Antibody mutants against an enterococcal ArsC/Spx/MgsR family protein

The starting design is an antibody Fv that sits mainly on helices of its target, an ArsC/Spx/MgsR family protein from an unclassified Enterococcus. All structures and binding outcomes here are computed, and none has been measured.

Target: MLTVYSSQNCTSSIKTKRWLEKNNVDFIEKSIAPQSMKSKDIKLLLRMIEDGPSELLNIYYKNIYCEFINHLNINELKFFLNDKPYVIQTPILVDEFRIVTGYNEFELLRFLPKRIERFDLASI

Starting design: VH: EVQLVESGGGLVKPGGSLKLSCTASGFTFSNNDMSWVRQTPEKRLEWVAFINYDGEFTYYPDTVKGRFTISRDNAENTLYLQMSSLKSEDTAIYYCAREDKANLDYWGLGTTLTVSS VL: DIQMTQSPSSLSASLGGRVTITCKASQDIFKFVAWYQHKPGKGPRLLIHYGSKQQPGIPSRFSGSGSGRDYSFSISNLEPEDVATYYCLQYFFQHSFGAGTKLELK

Co-folded model of the target and the binder:
């Protein structure tokens, strides 16, 4: 099941949700706000990223925090992101297999259901 | 050079309102998060408001939440603090501060708010 | 909420001497500590950031050190201009200031 982490008044989050709705992709929405992220959210995101927590950051803040944030333990990371939710690149789209940050239509294609029209072989 | 100039301080009665302004120069204002910090008569420093570089996120400690509103006009290089329902404990020198690399690297000279009957 | 316990509350020292001020955080703050000088009628002046890094234009006689929860700030070769109140700031989780240290010269 696709989960979309979004922030209030984020244009990219709005664009992403409208794209998903237009393409009939079901999703659960979770809000990113001060103190909104639980330990289970942090664990899920960490399992899906490849190069560390800095992948979750807006490029504007990545240059400040990249080296430091990649060495935080889970509890420290949770406190940091809950204190500074604005450093997170929203939206974050995650399912069992992949994670995408920000609005990127080419990456969003990866969430489309595979559409295979089957001919009923019994009817032939 | 970086300059931050606060204005709008004064004497206000309890329950009153006042708006502070901070004019920025010497840097690209829209590239930096900004904060208001106050110094109490007891010489304590208290962070009272935060706004990120594009104005989409604001944060307040519980002591001022609901009474203070931070805003910015990036076209005019100006930061604001609208204060309402003022209390005697809001008496302080209020500083505009720029955030760079997450710390408060430049501060203004401050503007004084006095709340008394 | 991270508390910063700053010591001492005041210092009196001789011209040319050395002083050390400490701040202890209630939890690890990963060197996200800044040190400020504050004089009456002026805004606070950033001296040291990220535990030990000097701000541009700050004399080398101002220094900072520490890790984990325990941080120190020192002034060597004290000058008359160093009479001020000094504050630590943690900026790892929100912003919390120490209570300040008033420095006076004998």
């Amino acid at each position: 099941m696709l989960t979309v982490y979004s922030s209030q008044n984020c244009t990219s989050s709005i664009k992403t949700k409208r794209w998903l709705e237009k393409n009939n992709v079901d999703f659960i929405e979770k809000s990113i706000a001060p103190q909104s992220m639980k330990s289970k959210d942090i664990k899920l995101l960490l399992r899906m990223i490849e190069d560390g927590p800095s992948e979750l950051l807006n490029i504007y803040y990545k240059n400040i925090y990249c080296e430091f944030i990649n060495h935080l333990n889970i509890n420290e990371l949770k406190f940091f992101l809950n204190d500074k939710p604005y450093v997170i690149q929203t939206p974050i789209l995650v399912d069992e297999f992949r994670i995408v940050t920000g609005y990127n239509e080419f990456e969003l294609l990866r969430f489309l259901p595979k559409r295979i029209e089957r001919f009923d072989l019994a009817s032939i | 050079e970086v300059q931050l100039v606060e204005s709008g301080g004064g004497l206000v009665k309890p329950g009153g309102s006042l708006k502070l302004s901070c004019t920025a120069s010497g840097f690209t204002f829209s590239n930096n998060d900004m904060s208001w910090v106050r110094q109490t008569p007891e010489k304590r420093l208290e962070w009272v408001a935060f706004i990120n570089y594009d104005g989409e996120f604001t944060y307040y400690p519980d002591t001022v939440k609901g009474r203070f509103t931070i805003s910015r006009d990036n076209a005019e290089n100006t930061l604001y603090l609208q204060m309402s329902s003022l209390k005697s404990e809001d008496t302080a020198i209020y500083y505009c501060a720029r955030e760079d690399k997450a710390n408060l690297d430049y501060w203004g000279l401050g503007t004084t708010l006095t709340v008394s009957s | 909420d991270i508390q910063m316990t700053q010591s001492p509350s005041s210092l009196s020292a001789s011209l040319g001497g050395r002083v050390t001020i400490t701040c202890k955080a209630s939890q690890d703050i990963f060197k996200f500590v800044a040190w400020y000088q504050h004089k009456p009628g002026k805004g606070p002046r950033l001296l040291i950031h990220y535990g030990s890094k000097q701000q541009p234009g700050i004399p080398s006689r101002f220094s900072g050190s520490g890790s984990g929860r325990d941080y120190s700030f020192s002034i060597s070769n004290l000058e008359p201009e160093d009479v001020a109140t000094y504050y630590c700031l943690q900026y790892f989780f929100q912003h919390s200031f120490g209570a300040g240290t008033k420095l006076e010269l004998k």

Numbering runs sequentially along each chain. The heavy chain meets target Y60, Y61, Y65, P85 and Y86, while the light chain lays four phenylalanines across target Y65, F68, E76, F79, F80 and D83. Each mutant is built on and compared with the template, the best design so far.

1. Does heavy-chain N31D with light-chain F32I damage binding, given that N31's backbone hydrogen-bonds to target Y60 and F32 rests on target Y65 and F68? It doesn't; predicted binding is stable, and the template stays. D31 only grazes Y60 and I32 keeps just F68, so the lost contacts seem dispensable.

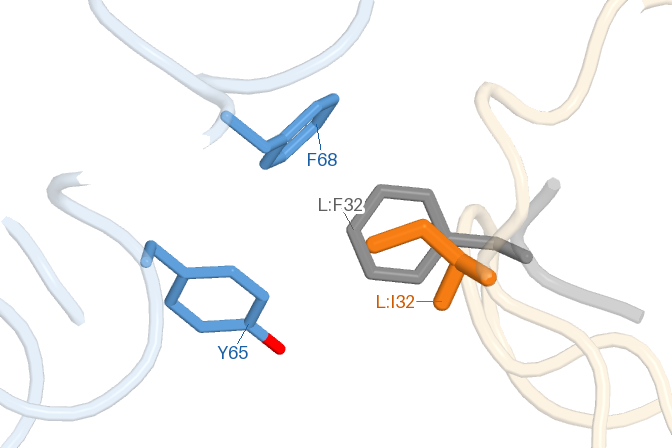
Light-chain F32I beside target Y65 and F68, with the old side chain gray, the new one orange and target residues blue. Each close-up shows one of several predicted models, with close polar atoms joined by dashes; the discussion ignores those that don't recur across predictions.

2. Light-chain F93 lies against target F79 and D83, while light-chain H95 makes no steady contact. Does F93G/H95K outperform the template? Yes, in the prediction, and it becomes the template. The backbones of light-chain G93 and F92 now hydrogen-bond to target K84, and light-chain Q94 gains a bond to D83. Removing the ring may let the loop settle closer, though K95, still without steady contact, could contribute indirectly.

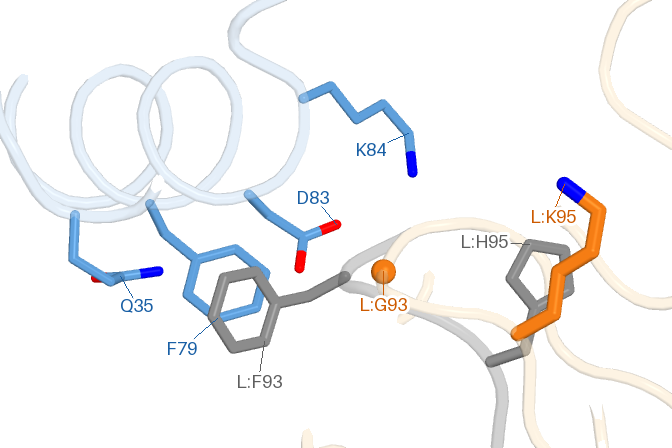
Light-chain F93G/H95K with target Q35, F79, D83 and K84.

3. Would heavy-chain E56R with light-chain F32L/Y91S help or hurt? E56 touches target C10 and bonds to T11's backbone, F32 covers target Y65 and F68, and Y91 brushes target K84. The prediction is that it helps, and all three mutations carry forward. R56 reaches along target N9 and C10 to bond with Q8's backbone, L32 keeps F68, and S91's backbone bonds to K84. Arginine's long hydrogen-bond donor plausibly suits that loop, but the credit cannot be divided.

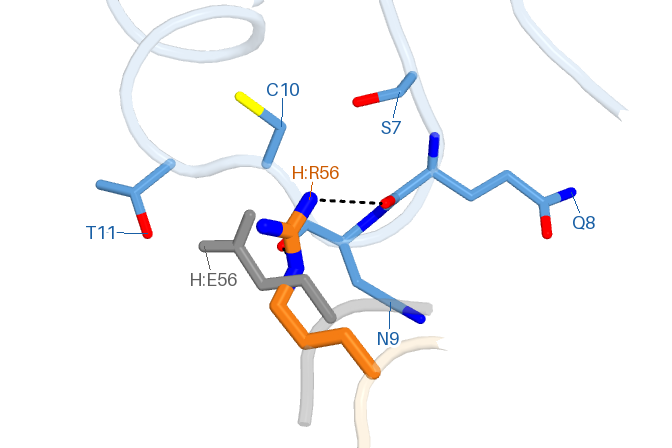
Heavy-chain E56R beside target S7, Q8, N9, C10 and T11.

4. In this template, light-chain K53 has no steady contact and G93 only skims target F79, D83 and K84. Does K53L/G93D damage binding? It does; predicted binding suffers badly, and the template stays. L53 remains off the interface, while D93 presses on F79 and brings its negative charge near D83. Repulsion is the likely problem.

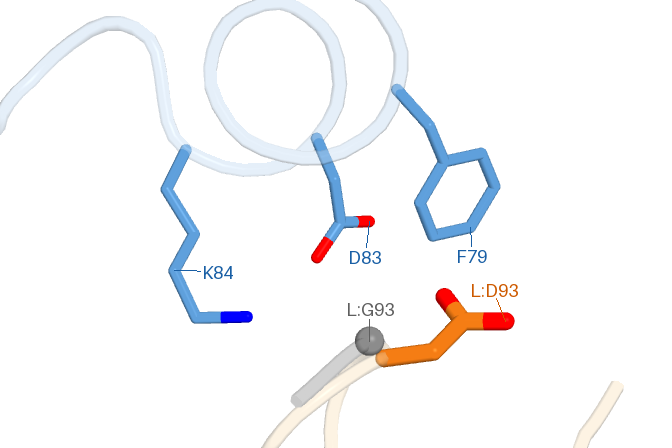
Light-chain G93D beside target F79, D83 and K84.

5. Heavy-chain D33 hydrogen-bonds to target Y61, heavy-chain R56 holds target Q8 to C10, and light-chain L32 sits on target F68. Does heavy-chain D33I/R56V with light-chain L32W outperform the template? No; it is predicted to fall far short and is dropped. No reliable binding position emerges, so contacts cannot explain the result, although neither isoleucine nor valine can make side-chain hydrogen bonds.

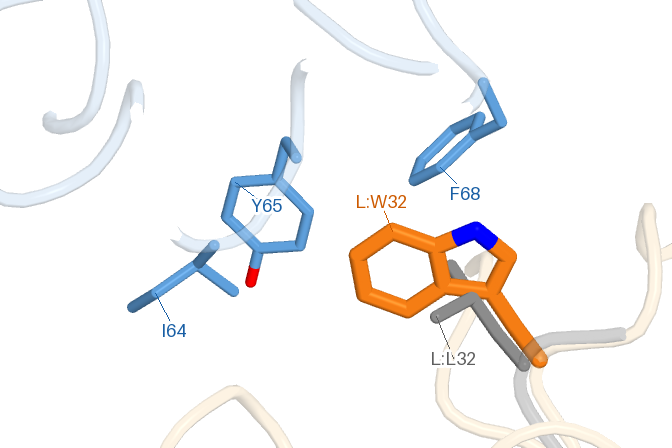
Light-chain L32W laid onto the template's pose, with target I64, Y65 and F68.

6. Would heavy-chain Y53I/A102L with light-chain G93W help or hurt, when Y53 rests on target Y60 and Y61, A102 meets target Y65, and G93 skims the surface? It hurts predicted binding severely and is set aside. I53 hardly reaches Y61, while L102 adds target K84 and W93 spreads over target Q35, F79 and D83. The added bulk may crowd the fit, or the lost tyrosine may matter.

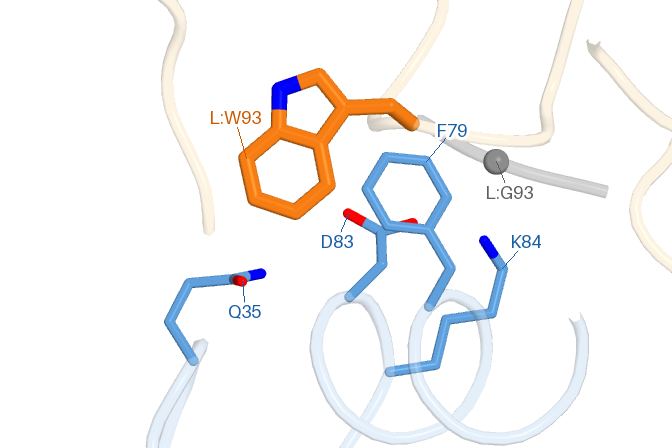
Light-chain G93W with target Q35, F79, D83 and K84.

7. Does heavy-chain R56K/Y59L with light-chain G93D damage binding? R56 lies along target Q8 to C10, Y59 covers target P34, P85 and Y86, and G93 hovers by target D83. It does, greatly, in the model, so the template holds. K56 makes only a bond to target N9's backbone, L59 nearly loses contact, and D93 again faces D83's like charge. Each could contribute.

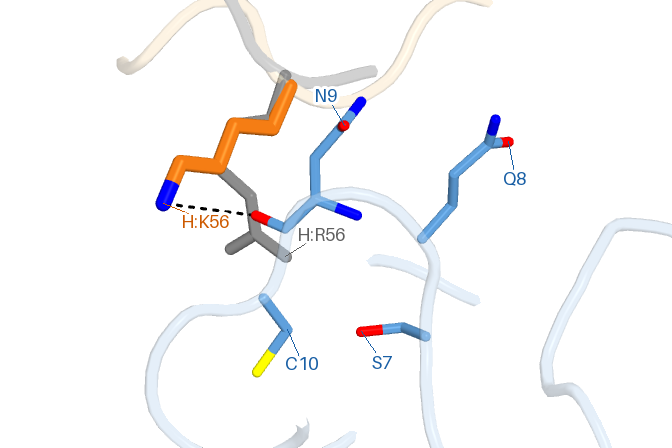
Heavy-chain R56K beside target S7, Q8, N9 and C10.

8. Heavy-chain N52 grazes target Y61, heavy-chain F57 leans on target Y86, and light-chain K53 has no steady partner. Does heavy-chain N52H/F57N with light-chain K53E outperform the template? No; predicted performance is on par, and nothing is adopted. N57 leaves Y86, but H52 now touches both Y61 and Y86, perhaps compensating. E53 stays clear of the target.

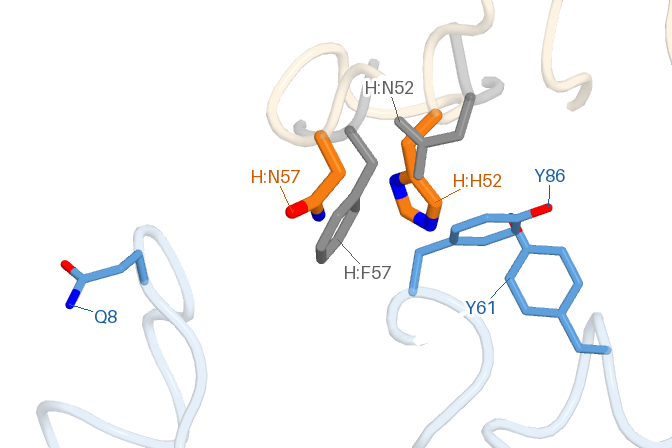
Heavy-chain N52H/F57N with target Q8, Y61 and Y86.

9. Would heavy-chain F50M with light-chain F30L help or hurt, given that F50 touches target Y86 and F30 spans target F68, L72 and E76? Neither, really, by prediction, and the template stays. M50 keeps Y86, and L30 gives up only L72. Nonpolar side chains without rings seem able to preserve most of this packing.

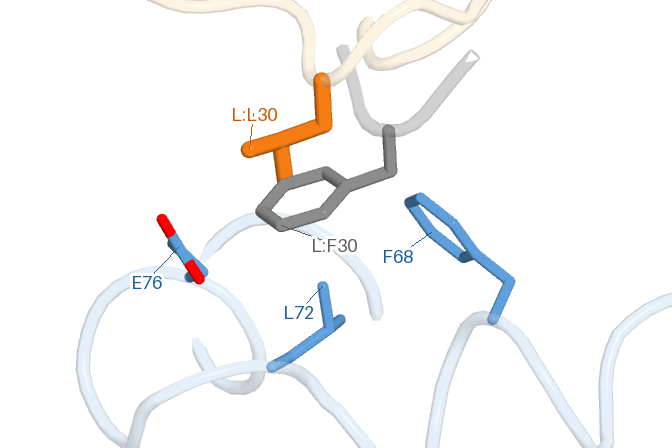
Light-chain F30L beside target F68, L72 and E76.

10. Heavy-chain N31's backbone bonds to target Y60. Light-chain F92 nestles among target F68, L72, F79 and F80, and light-chain Q94 bonds repeatedly to target D83. Does heavy-chain N31K with light-chain F92L/Q94G damage binding? It does; predicted binding suffers, and the mutant is discarded. K31 keeps its bond, but L92 loses L72 and F80, and G94 retains only a backbone bond. The light-chain losses are the likelier cause.

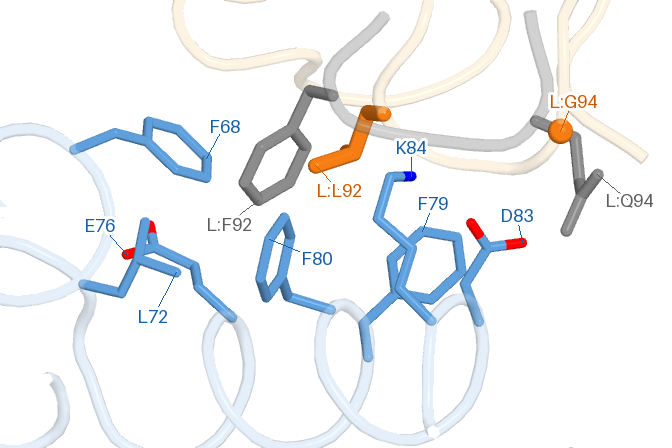
Light-chain F92L/Q94G with target F68, L72, E76, F79, F80, D83 and K84.

11. Does light-chain Y50H/K53R outperform the template, in which Y50 brushes target E67 and F68 and K53 makes no steady contact? No; the two are predicted to be level, so the template remains. H50 drifts out of contact and R53 just reaches E67. Both positions appear peripheral.

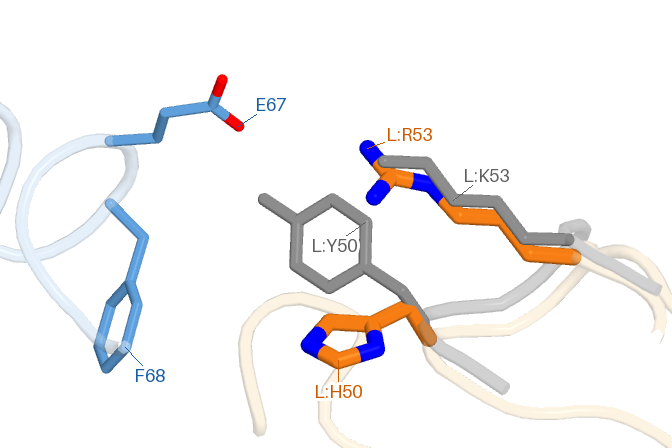
Light-chain Y50H/K53R near target E67 and F68.

12. Would heavy-chain N52L with light-chain F30R help or hurt? N52 lies lightly by target Y61, and F30 covers target F68, L72 and E76. It hurts computed binding sharply and is not kept. The antibody docks differently, with L52 on F68 and R30 at target C10 and T90. Arginine may suit the largely nonpolar patch poorly despite nearby E76, though the mutations are not separated.

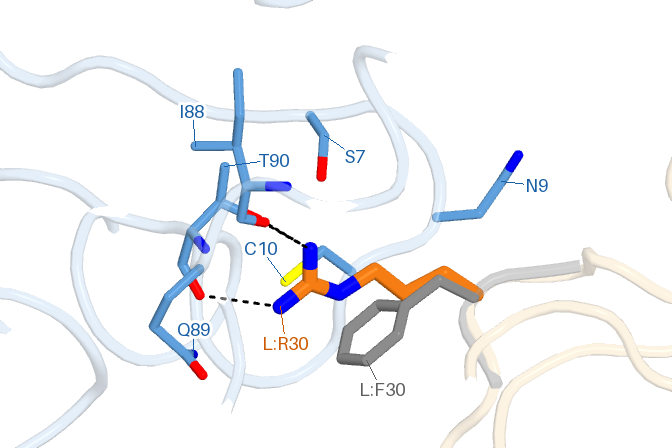
Light-chain F30R, with the template laid onto the mutant's pose, beside target S7, N9, C10, I88, Q89 and T90.

13. Heavy-chain D33 bonds to target Y61, heavy-chain F57 touches target Y86, and light-chain F30 covers target F68, L72 and E76. Does heavy-chain D33E/F57R with light-chain F30W damage binding? It doesn't; predicted binding improves, making this the template. E33 and R57 keep their partners, while W30 adds target H71 and a hydrogen bond to E76. Tryptophan's broad ring and NH plausibly suit a nonpolar patch with an acidic edge, though heavy-chain K101 also gains contacts, with target Y60 and I64.

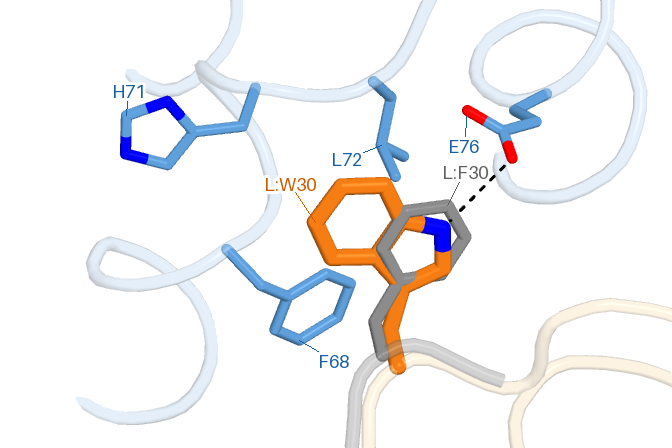
Light-chain F30W beside target F68, H71, L72 and E76.

14. Heavy-chain R57 meets target Y86, heavy-chain Y59 spans target P34, P85 and Y86, and light-chain F92 fills the target's F68, L72, F79 and F80 cluster. Does heavy-chain R57I/Y59V with light-chain F92L outperform the template? No; it is predicted to do far worse and is dropped. I57 keeps Y86, but V59 loses both prolines and L92 loses L72 and F79. The smaller side chains probably leave gaps.

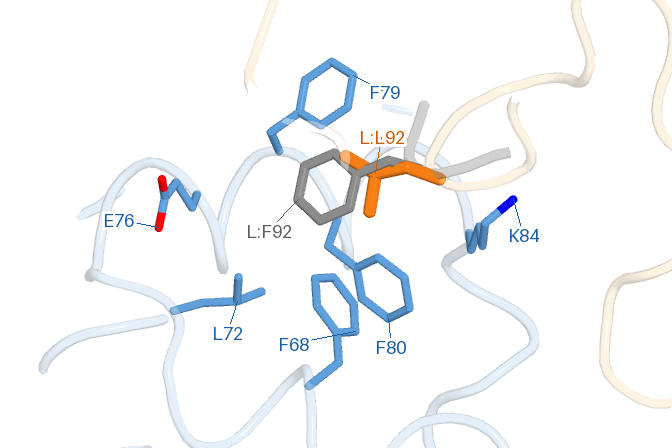
Light-chain F92L with target F68, L72, E76, F79, F80 and K84.

15. Would heavy-chain Y59V/A102V help or hurt, with Y59 on target P34, P85 and Y86 and A102 against target I64 and Y65? It hurts predicted binding greatly, and the template stands. V59 reaches only Y86, V102 only Y65, and heavy-chain R56 loses its bond to target T11. Y59's ring looks important, since this drop comes with light-chain F92 intact, but V102 may share the blame.

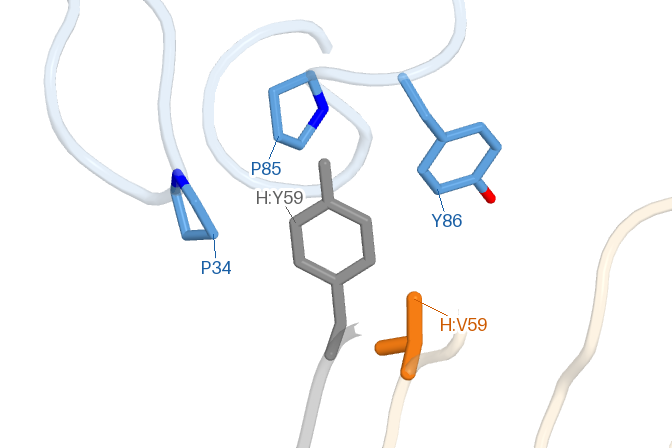
Heavy-chain Y59V beside target P34, P85 and Y86.

16. Does heavy-chain Y59L with light-chain Y50N/F92I damage binding? Y59 covers target P34, P85 and Y86, Y50 has no steady contact, and F92 sits among target F68, L72, F79 and F80. It does; predicted binding falls steeply, and the template stays. The model finds no trustworthy placement, leaving no contacts to interpret, but losing two well-packed rings is a plausible cause.

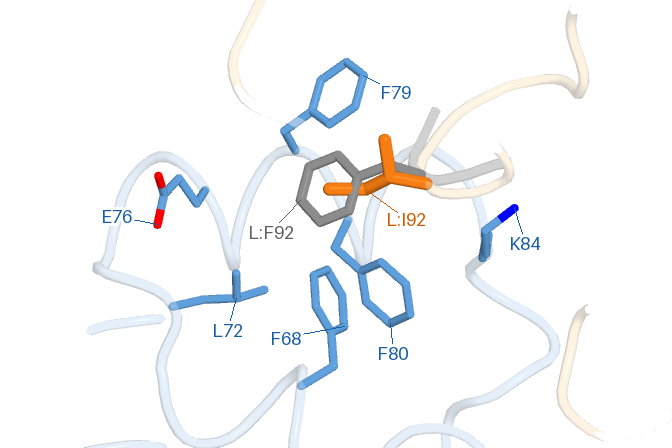
Light-chain F92I with target F68, L72, E76, F79, F80 and K84.

17. Heavy-chain R57 touches target Y86, heavy-chain K101 meets target Y60 and I64, and light-chain W30 spans target F68, H71, L72 and E76. Does heavy-chain R57Y/K101A with light-chain W30F outperform the template? No; it is predicted to underperform by a wide margin and is not kept. Y57 gains target P85, but the A101 backbone no longer bonds to Y60, and F30 loses H71 and the bond to E76. Heavy-chain R56 also loses its bonds to target N9 and T11, so the cost is probably shared.

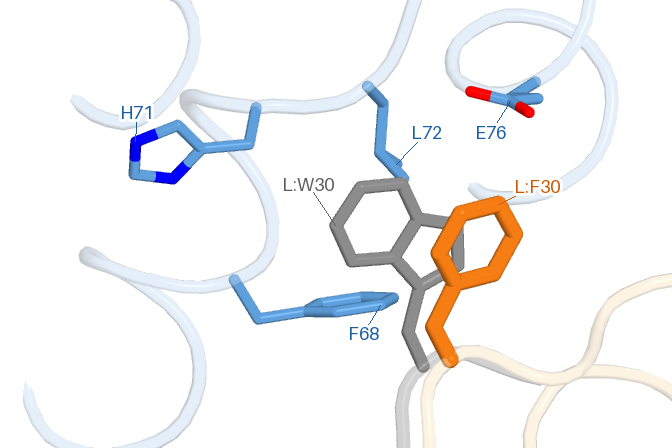
Light-chain W30F beside target F68, H71, L72 and E76.

The best design is mutant 13, with a confidently modelled interface and far better predicted binding than the start. It carries heavy-chain D33E/E56R/F57R and light-chain F30W/F32L/Y91S/F93G/H95K.

Final design: VH: EVQLVESGGGLVKPGGSLKLSCTASGFTFSNNEMSWVRQTPEKRLEWVAFINYDGRRTYYPDTVKGRFTISRDNAENTLYLQMSSLKSEDTAIYYCAREDKANLDYWGLGTTLTVSS VL: DIQMTQSPSSLSASLGGRVTITCKASQDIWKLVAWYQHKPGKGPRLLIHYGSKQQPGIPSRFSGSGSGRDYSFSISNLEPEDVATYYCLQSFGQKSFGAGTKLELK

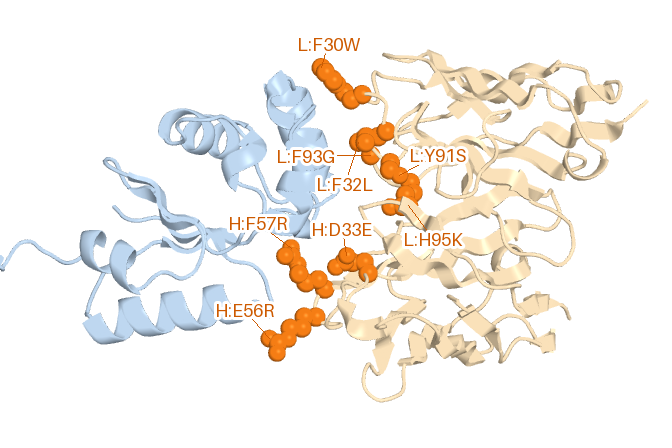
The final complex, with the target pale blue, the binder pale orange and side chains that differ from the start as orange spheres.

What does this target want from a binder? Although every mutation was tested alongside others, the predictions favor three aromatic anchors: heavy-chain Y59 over target P34, P85 and Y86, light-chain F92 among target F68, L72, F79 and F80, and light-chain W30 beside target H71 and E76. They also favor glycine at light-chain 93, in a loop whose backbone bonds to target K84, with light-chain Q94 at target D83. On the heavy chain, they favor arginine at 56 for target N9 and T11, an acidic residue at 33 for target Y61, and a small one at 102 against target Y65. They argue against aliphatic replacements for heavy-chain Y59 or light-chain F92, an acid or tryptophan at light-chain 93, and arginine at light-chain 30.